# Shaping a Minibinder Against a Toprim Domain-Containing Protein

The starting design is a 65-residue minibinder that rests a helix and a strand against its target, a Toprim domain-containing protein from Pseudomonadota. All structures and binding outcomes here are computational estimates, and none has been measured.

Target sequence: MCHLLKNDKLVQANIGGRKRGCFHIIGDLSDKILICEGFATGASLHEDSGQRVVIAFDAGNLLPVAKNIRDLSPESEIIICGDNDLSGVGQTKAREAALSIGGKILIPPIPGQDWNDVLKGENHNA

Starting binder sequence: MSEEKVKMSMRKLLDALENPEEAIIKDKEGKEIKAYYFEVEDNGKERRIYFVEYEDGVFIIIKVN

In silico complex, binder last:
Amino acid sequence: MCHLLKNDKLVQANIGGRKRGCFHIIGDLSDKILICEGFATGASLHEDSGQRVVIAFDAGNLLPVAKNIRDLSPESEIIICGDNDLSGVGQTKAREAALSIGGKILIPPIPGQDWNDVLKGENHNA
Amino acid sequence: MSEEKVKMSMRKLLDALENPEEAIIKDKEGKEIKAYYFEVEDNGKERRIYFVEYEDGVFIIIKVN
Repeated sequence: MCHLLKNDKLVQANIGGRKRGCFHIIGDLSDKILICEGFATGASLHEDSGQRVVIAFDAGNLLPVAKNIRDLSPESEIIICGDNDLSGVGQTKAREAALSIGGKILIPPIPGQDWNDVLKGENHNA
Repeated sequence: MSEEKVKMSMRKLLDALENPEEAIIKDKEGKEIKAYYFEVEDNGKERRIYFVEYEDGVFIIIKVN
């Protein structure tokens, strides 16, 4: 089930298919809000940072979700945690979303990585 | 040589964005650039993770160590 922001009111939506602007929230309100594409990545980000994380589900939805979150949290620092996508699409969509709302983006250092890869530390047998 | 993948703490990265330490480093083409960094411990070894802001609000993490 995803959430949709409608007229400054948070609602749950049971709408089939891809829904622009729908998102899932992990964690309580925090001074920083992290937005990412995938649920696994978002769970890792929340576990590591303690910040509220918003799942947009795909790169094309980052922009409408970011706008909805900015409307919900006008004064929070919003950071788009994008993938280092080999095609470049993920980076481009994350950049568009961040610029539209005065936020920042963070991109992993190694091509092909997502933030779940970085936070797990592929060099560690933890 | 490049077997040193370093686990990064998102908590520490977010803190560094608020109060960054600065250094002059060389990019992939050898050009000197201003970068920000924070330190992590990786298997008892202290490492620096560098990141740059190459346009307003857009940060890319580069590993130099």

The binder's first helix sets Met10, Leu13, Leu14 and Leu17 on a hydrophobic surface that includes target Leu34, Leu45, Leu106 and Trp115. Alongside, its fourth strand pairs with a target strand, with binder Gly57 and Phe59 forming backbone hydrogen bonds to target Ile105. Salt bridges join binder Glu18 to target Lys32 and binder Glu55 to target Arg95, while the binder's N-terminal loop lies across the target near Pro109 and Val118.

Each variant is built from the best design so far, called the template, and compared with it. All changes are in the binder.

## The loops and the first helix

The predicted outcome of M1Q with E3L is essentially no change in engagement of the target. Binder position 1 has no stable contact as either residue. Leu3 reaches target Pro109, which the glutamate did not, but binder Lys7 leaves target Lys120 and Gly121. Gain and loss may cancel, and the starting design remains the template.

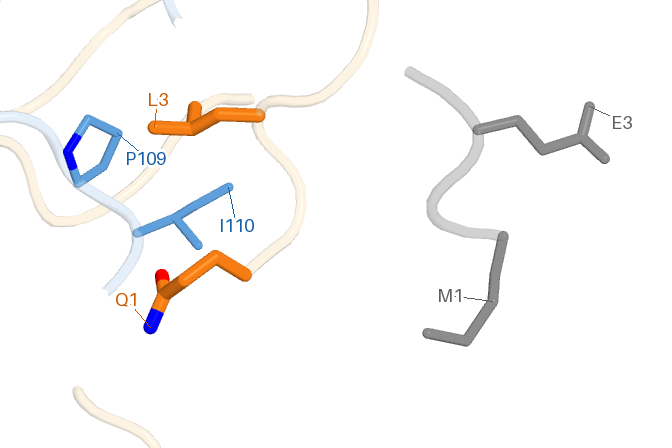
E3L and M1Q near target Pro109 and Ile110, with the old binder laid onto the new pose, old side chains gray, new ones orange and target residues blue. Dashes in these pictures mark polar contacts in a single prediction; only those that persist from model to model count as bonds in the text.

Were the binder to take on K5G and D56P, the expected result would be about the same binding. In the template, Lys5 lies against target Ile110 and Asp56 only grazes target Leu99. The variant cannot be placed reliably on the target, so the result has no structural explanation, and it is set aside.

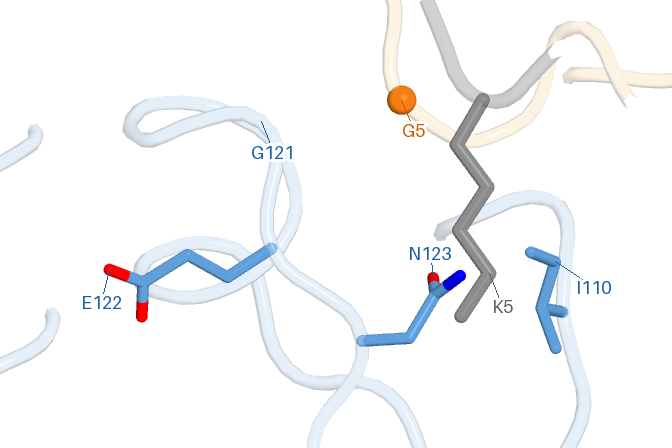
K5G with target Ile110, Gly121, Glu122 and Asn123.

Taken as a pair, M8I and L13F are predicted to make the binder hold the target far more tightly. Met8 touched target Pro109 and Val118; Ile8 keeps only Val118 but adds a backbone hydrogen bond to it. Phe13 meets target Leu106 and Trp115 as leucine did, and its broad ring plausibly covers them better. Elsewhere, binder Ile61 gains a backbone hydrogen bond to target Ile107, while binder Lys5 and Met10 lose their packing against target Ile110 and Asp48, respectively. Neither change can claim sole credit, and both enter the template.

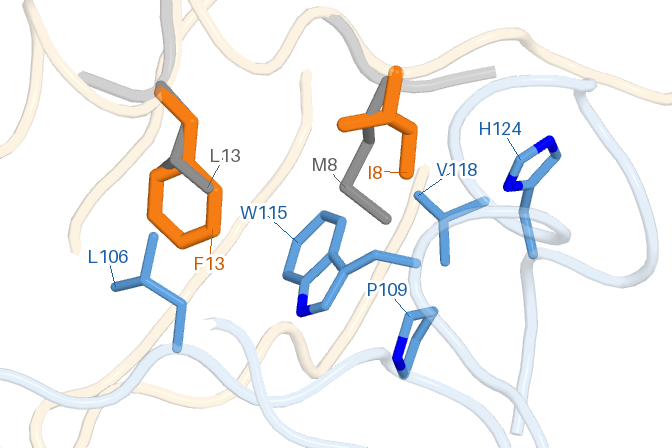
M8I and L13F with target Leu106, Pro109, Trp115 and Val118.

## The paired strand and the hydrophobic surface

In silico, V58I with I60V should lower affinity for the target. The partners stay the same: binder position 58 touches target Arg95 and Ile105, and position 60 touches target Ile107. Adding a carbon at one site and removing one at the other may impair the fit, though the contacts do not show how. The template stands.

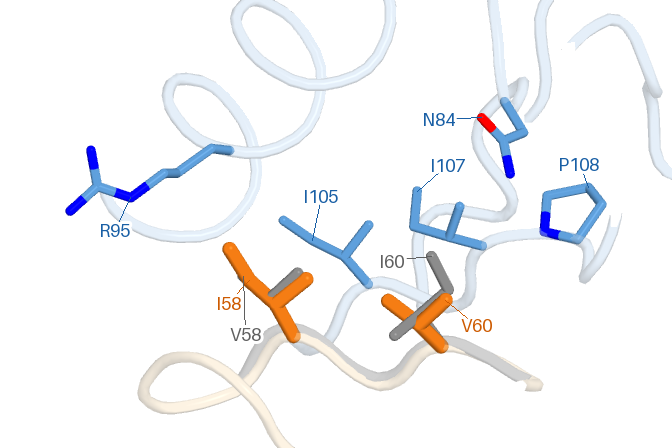
V58I and I60V with target Arg95, Ile105 and Ile107.

The computed outcome of R11I, F13L and I61M is a large loss of engagement. Binder Arg11 formed hydrogen bonds with target Asp48 and Ser49, which Ile11 scarcely reaches. Leu13 still meets target Leu106 and Trp115, but Met61 gives up both the packing against target Pro109 and Trp115 and the backbone bond to Ile107. The binder shifts, and its Gly57 and Phe59 lose their backbone bonds to target Ile105. This loosening of the strand pair probably contributes, although no single change can be blamed.

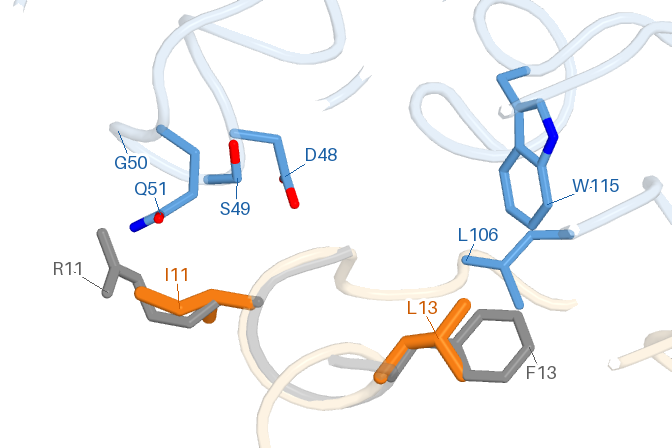
R11I and F13L with target Asp48, Ser49, Leu106 and Trp115.

Were the binder to adopt M1V, G57N and I60K, modelled binding would stay about level. Position 1 still has no lasting partner. Asn57 keeps glycine's backbone bond to target Ile105 and adds contact with target Lys104. Lys60 lies against target Ile107 as isoleucine did, presumably using the hydrocarbon part of its side chain. The template is unchanged.

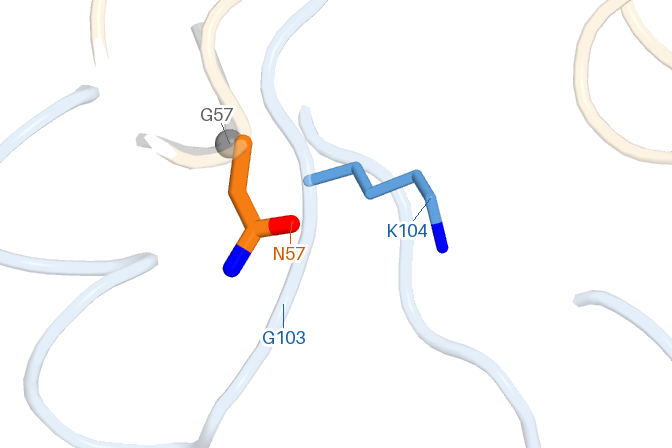
G57N beside target Gly103 and Lys104.

Taken as a whole, the F13Y and G57I variant is expected to bind far less tightly than the template. No dependable pose emerges for it. Tyrosine may bring a poorly accommodated hydroxyl to target Leu106 and Trp115, where Phe13 sat, or the branched isoleucine may strain the loop that bonds to target Ile105. Neither change is kept.

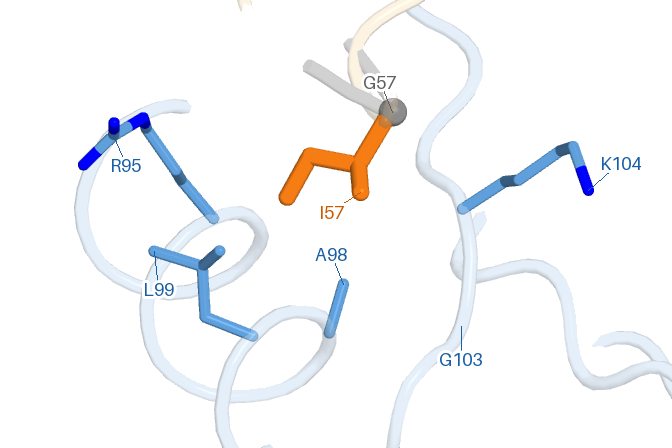
G57I with target Arg95, Ala98, Leu99, Gly103 and Lys104.

In silico, K7Y, E55Q and F59L should sharply lower affinity. The template's Lys7 touches target Lys120, and its Glu55 pairs with target Arg95. Its Phe59 covers target Lys104 and Leu106 while bonding through the backbone to Ile105 and Ile107. The variant's placement is uncertain. Losing a ring so central to the strand pair is a plausible cause, but it is not isolated here.

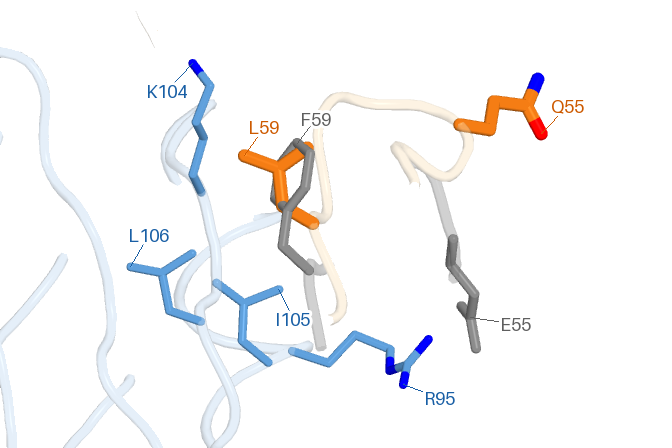
F59L and E55Q with target Arg95, Lys104, Ile105 and Leu106.

The predicted outcome of G57N and I60K, now with Met1 left in place, is no appreciable change in engagement. Asn57 again adds contact with target Lys104, Lys60 retains target Ile107, and binder Val6 gains a backbone hydrogen bond to target Asn123. Extra contacts need not make a better design, and the template stays.

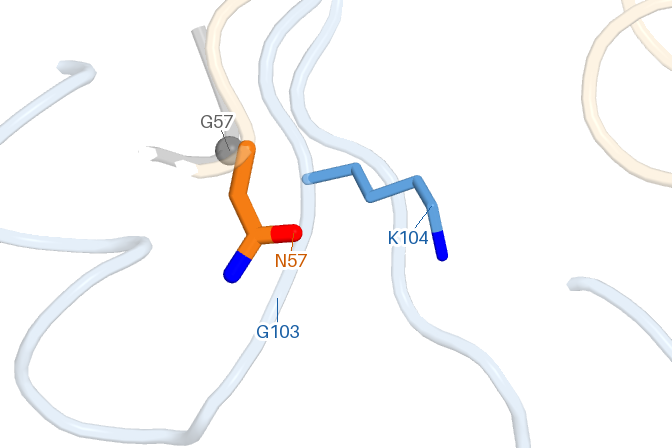
G57N with target Gly103 and Lys104.

Were the binder to take on M10L, L14M and L17Y, the result would be a large loss of predicted binding. In the template, Met10 nestles among target Leu45, Ser49, Leu106 and Trp115, Leu14 meets target Lys32 and Leu34, and Leu17 meets target Leu106. The variant has no reliable pose. Since the replacements are also largely hydrophobic, this face of the helix seems to depend on shape as well as nonpolar character.

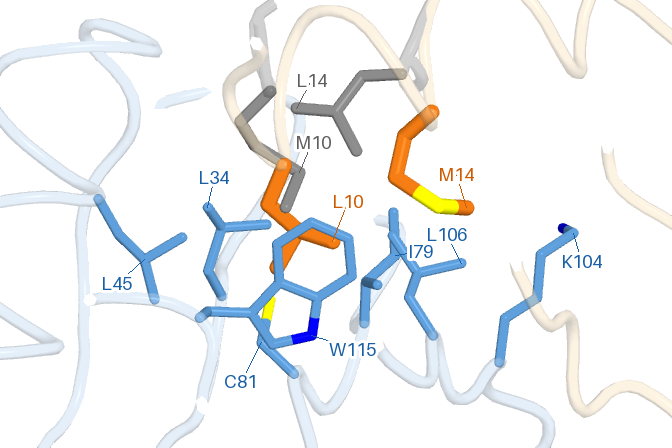
M10L and L14M near target Leu34, Leu45, Leu106 and Trp115, with the variant laid onto the earlier design's pose.

Taken together, D56P, G57N and I61P are expected to give tighter binding than the template. Pro56 gives up aspartate's glancing contact with target Leu99, and Asn57 touches target Lys104 while preserving the bond to Ile105. Pro61 stays against target Pro109 and Trp115 but loses the backbone bond to Ile107, consistent with proline's lack of an amide hydrogen. Binder Met10 also regains its packing against target Asp48. Because G57N brought no gain in earlier combinations, the prolines may be helping, perhaps by restricting the backbone to a suitable shape. All three changes join the template.

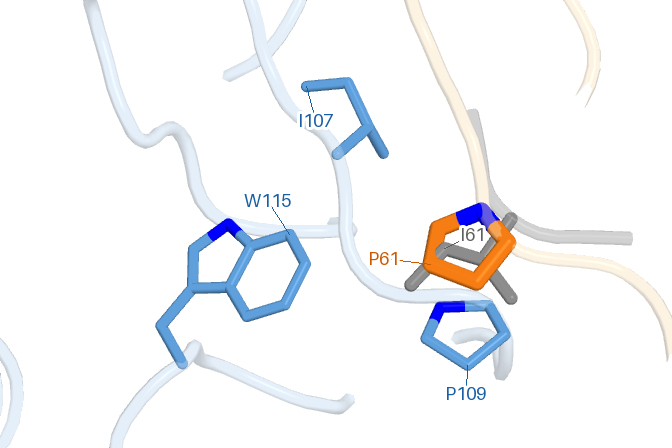
I61P with target Ile107, Pro109 and Trp115.

## The salt bridges and the rim

In silico, F13V, E18D and E55A should greatly reduce affinity. Valine removes the ring that lay against target Leu106 and Trp115, aspartate shortens the side chain reaching target Lys32, and alanine cannot pair with target Arg95. Any of these could matter, and without a trustworthy pose their effects cannot be traced.

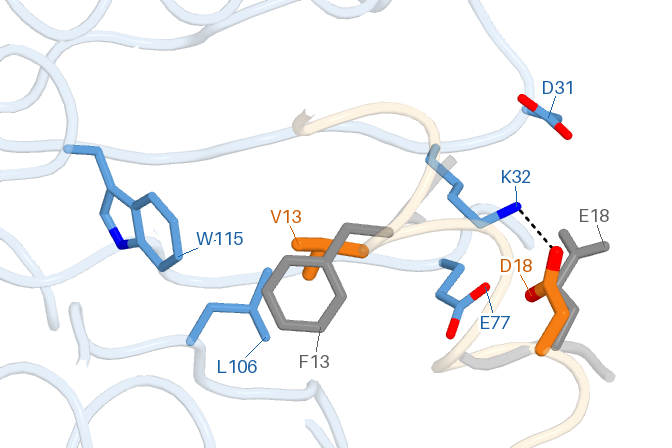
E18D and F13V with target Asp31, Lys32, Glu77, Leu106 and Trp115.

The modelled outcome of E55Q with V64A is about the same engagement as before. Gln55 replaces the salt bridge to target Arg95 with a hydrogen bond, while binder position 64 has no persistent contact in either form. A neutral polar partner of the same length appears sufficient for this arginine. The template keeps Glu55 and Val64.

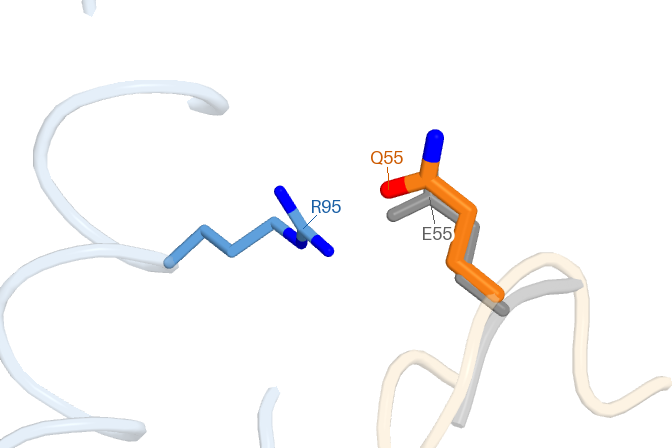
E55Q beside target Arg95.

Were the binder to acquire E3L and E32L, the result would be an improvement in predicted binding. Neither glutamate had a stable partner on the target. Leu3 now rests on the nonpolar ring of target Pro109, whereas Leu32, in the second strand, still has none. Binder Glu18 also ceases to sit close to the like charge of target Asp31. E3L made the same proline contact without benefit when paired with M1Q in the starting design, so that contact alone does not explain the gain. Both changes pass into the template.

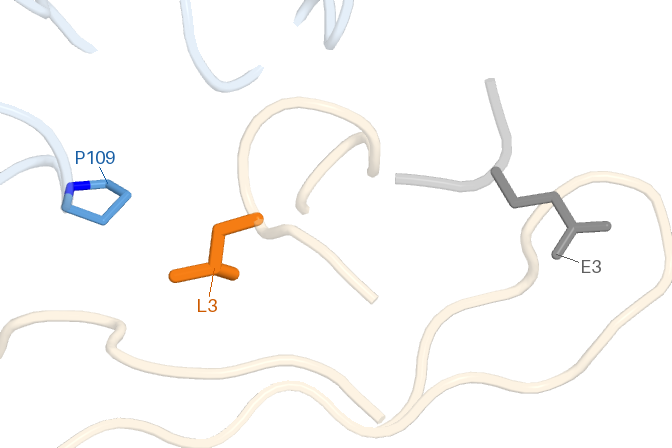
E3L beside target Pro109, with the old binder laid onto the new pose.

The variant carrying N43K and E55A is predicted to bind less tightly than the template. Binder position 43 makes no steady contact before or after, while Ala55 only brushes target Arg95 where glutamate formed a salt bridge. Set beside the tolerated glutamine, this suggests that the cost comes from leaving the arginine without a polar partner. The variant is dropped.

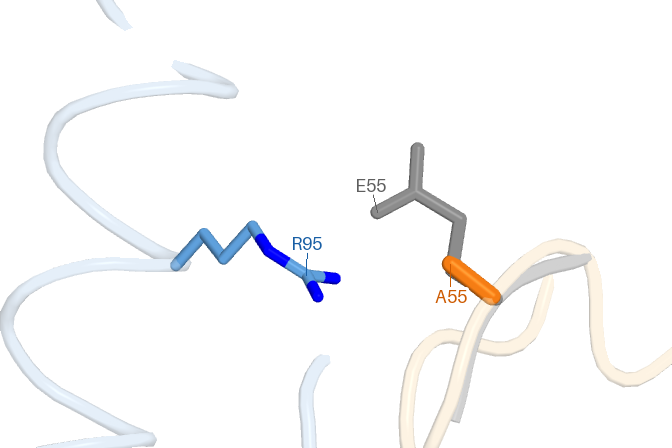
E55A beside target Arg95.

## The hydrophobic center and its flanks

In silico, I8Y, M10I and P61I should lower affinity substantially. Tyr8 retains the contact with target Val118. Ile10 touches target Leu119 but no longer reaches Leu106 as the longer, unbranched methionine did, and Ile61 keeps target Pro109 but loses Trp115. Thinner coverage of the hydrophobic center is a reasonable explanation. Ile61 did reach that tryptophan in earlier templates, so its fit seems to depend on the surrounding residues.

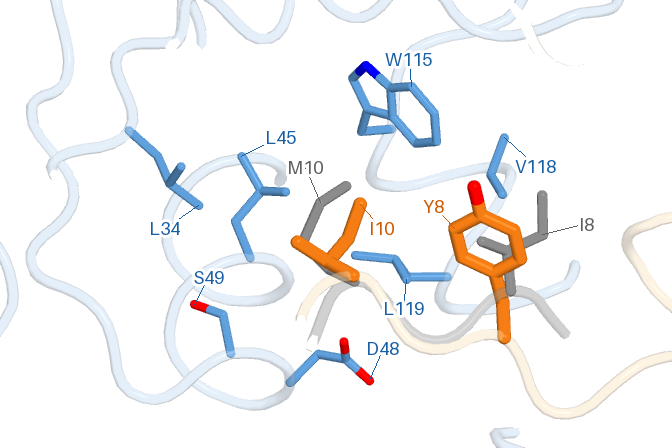
M10I and I8Y with target Leu45, Asp48, Ser49, Trp115, Val118 and Leu119.

The computed outcome of F13V with E55A is a severe loss of engagement. The changes remove the ring facing target Leu106 and Trp115 and the salt bridge to target Arg95, and the binder finds no convincing pose. E55A cost less when paired with N43K on this same template, which points to the small valine at position 13 as the source of the extra damage.

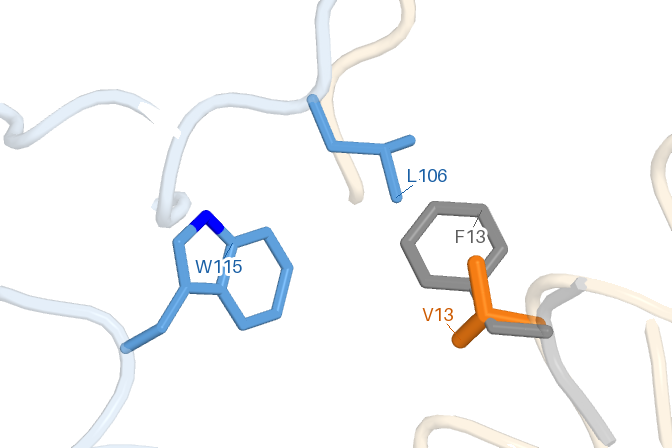
F13V with target Leu106 and Trp115.

Were the binder to take on K5R, E55D and V58S, much weaker binding would be expected. In the template, Lys5 has no stable contact, Glu55 pairs with target Arg95, and Val58 lies against target Ile105. Aspartate may be too short for the salt bridge, and serine offers less nonpolar surface and favors strands less than valine does. With the variant's position unresolved, these remain conjectures, and the template stands.

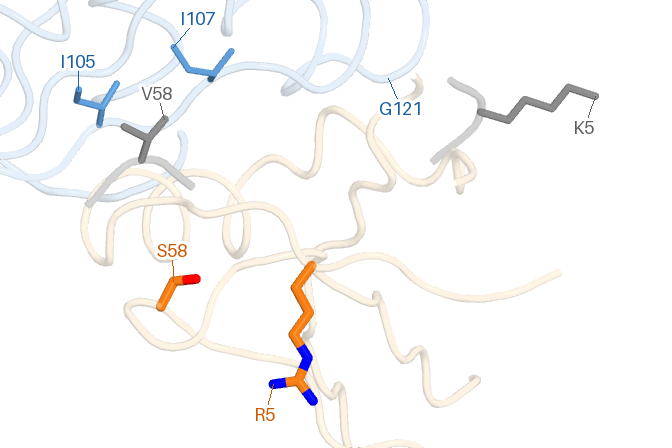
K5R and V58S near target Ile105, Ile107 and Gly121, with the variant laid onto the earlier design's pose.

## The interface as a whole

The best design overall carries E3L, M8I, L13F, E32L, D56P, G57N and I61P. It is predicted to bind far better than the starting design, and its interface is modelled with confidence.

Final binder sequence: MSLEKVKISMRKFLDALENPEEAIIKDKEGKLIKAYYFEVEDNGKERRIYFVEYEPNVFIPIKVN

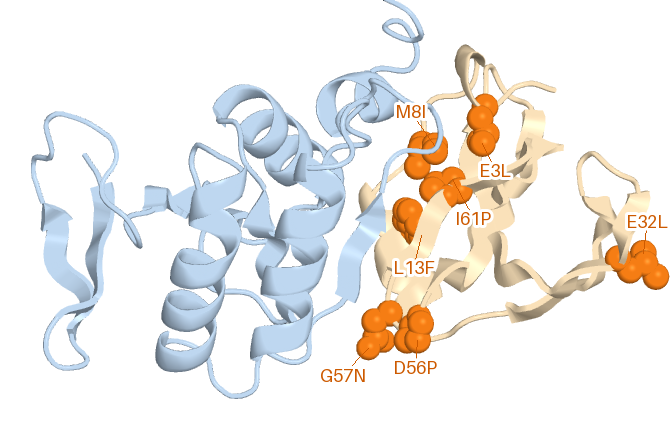
The final complex, with the target pale blue, the binder pale orange and side chains that differ from the start shown as orange spheres.

The predictions favor a binder that closely covers target Leu106 and Trp115. The helix does this with a flexible methionine at position 10 and a phenylalanine at 13, while leucines at 14 and 17 extend the nonpolar face. Every variant that replaces binder Met10, Phe13 or Phe59 fares far worse, although each also carries other changes.

Along the strand, the predictions favor backbone pairing with target Ile105 and Ile107, supported by binder Val58 and Phe59. Prolines at binder positions 56 and 61 do well in combination with Asn57, and position 60 accepts lysine as well as isoleucine. At the rim, position 55 is best served by glutamate or glutamine, long and polar enough to engage target Arg95. The favored design also sets Leu3 on target Pro109, Ile8 on target Val118, Arg11 against target Ser49 and Glu18 against target Lys32.

The changes to avoid, by these predictions, are those that shrink or reshape the central hydrophobic side chains, disturb the strand pairing, or deprive target Arg95 of a polar partner.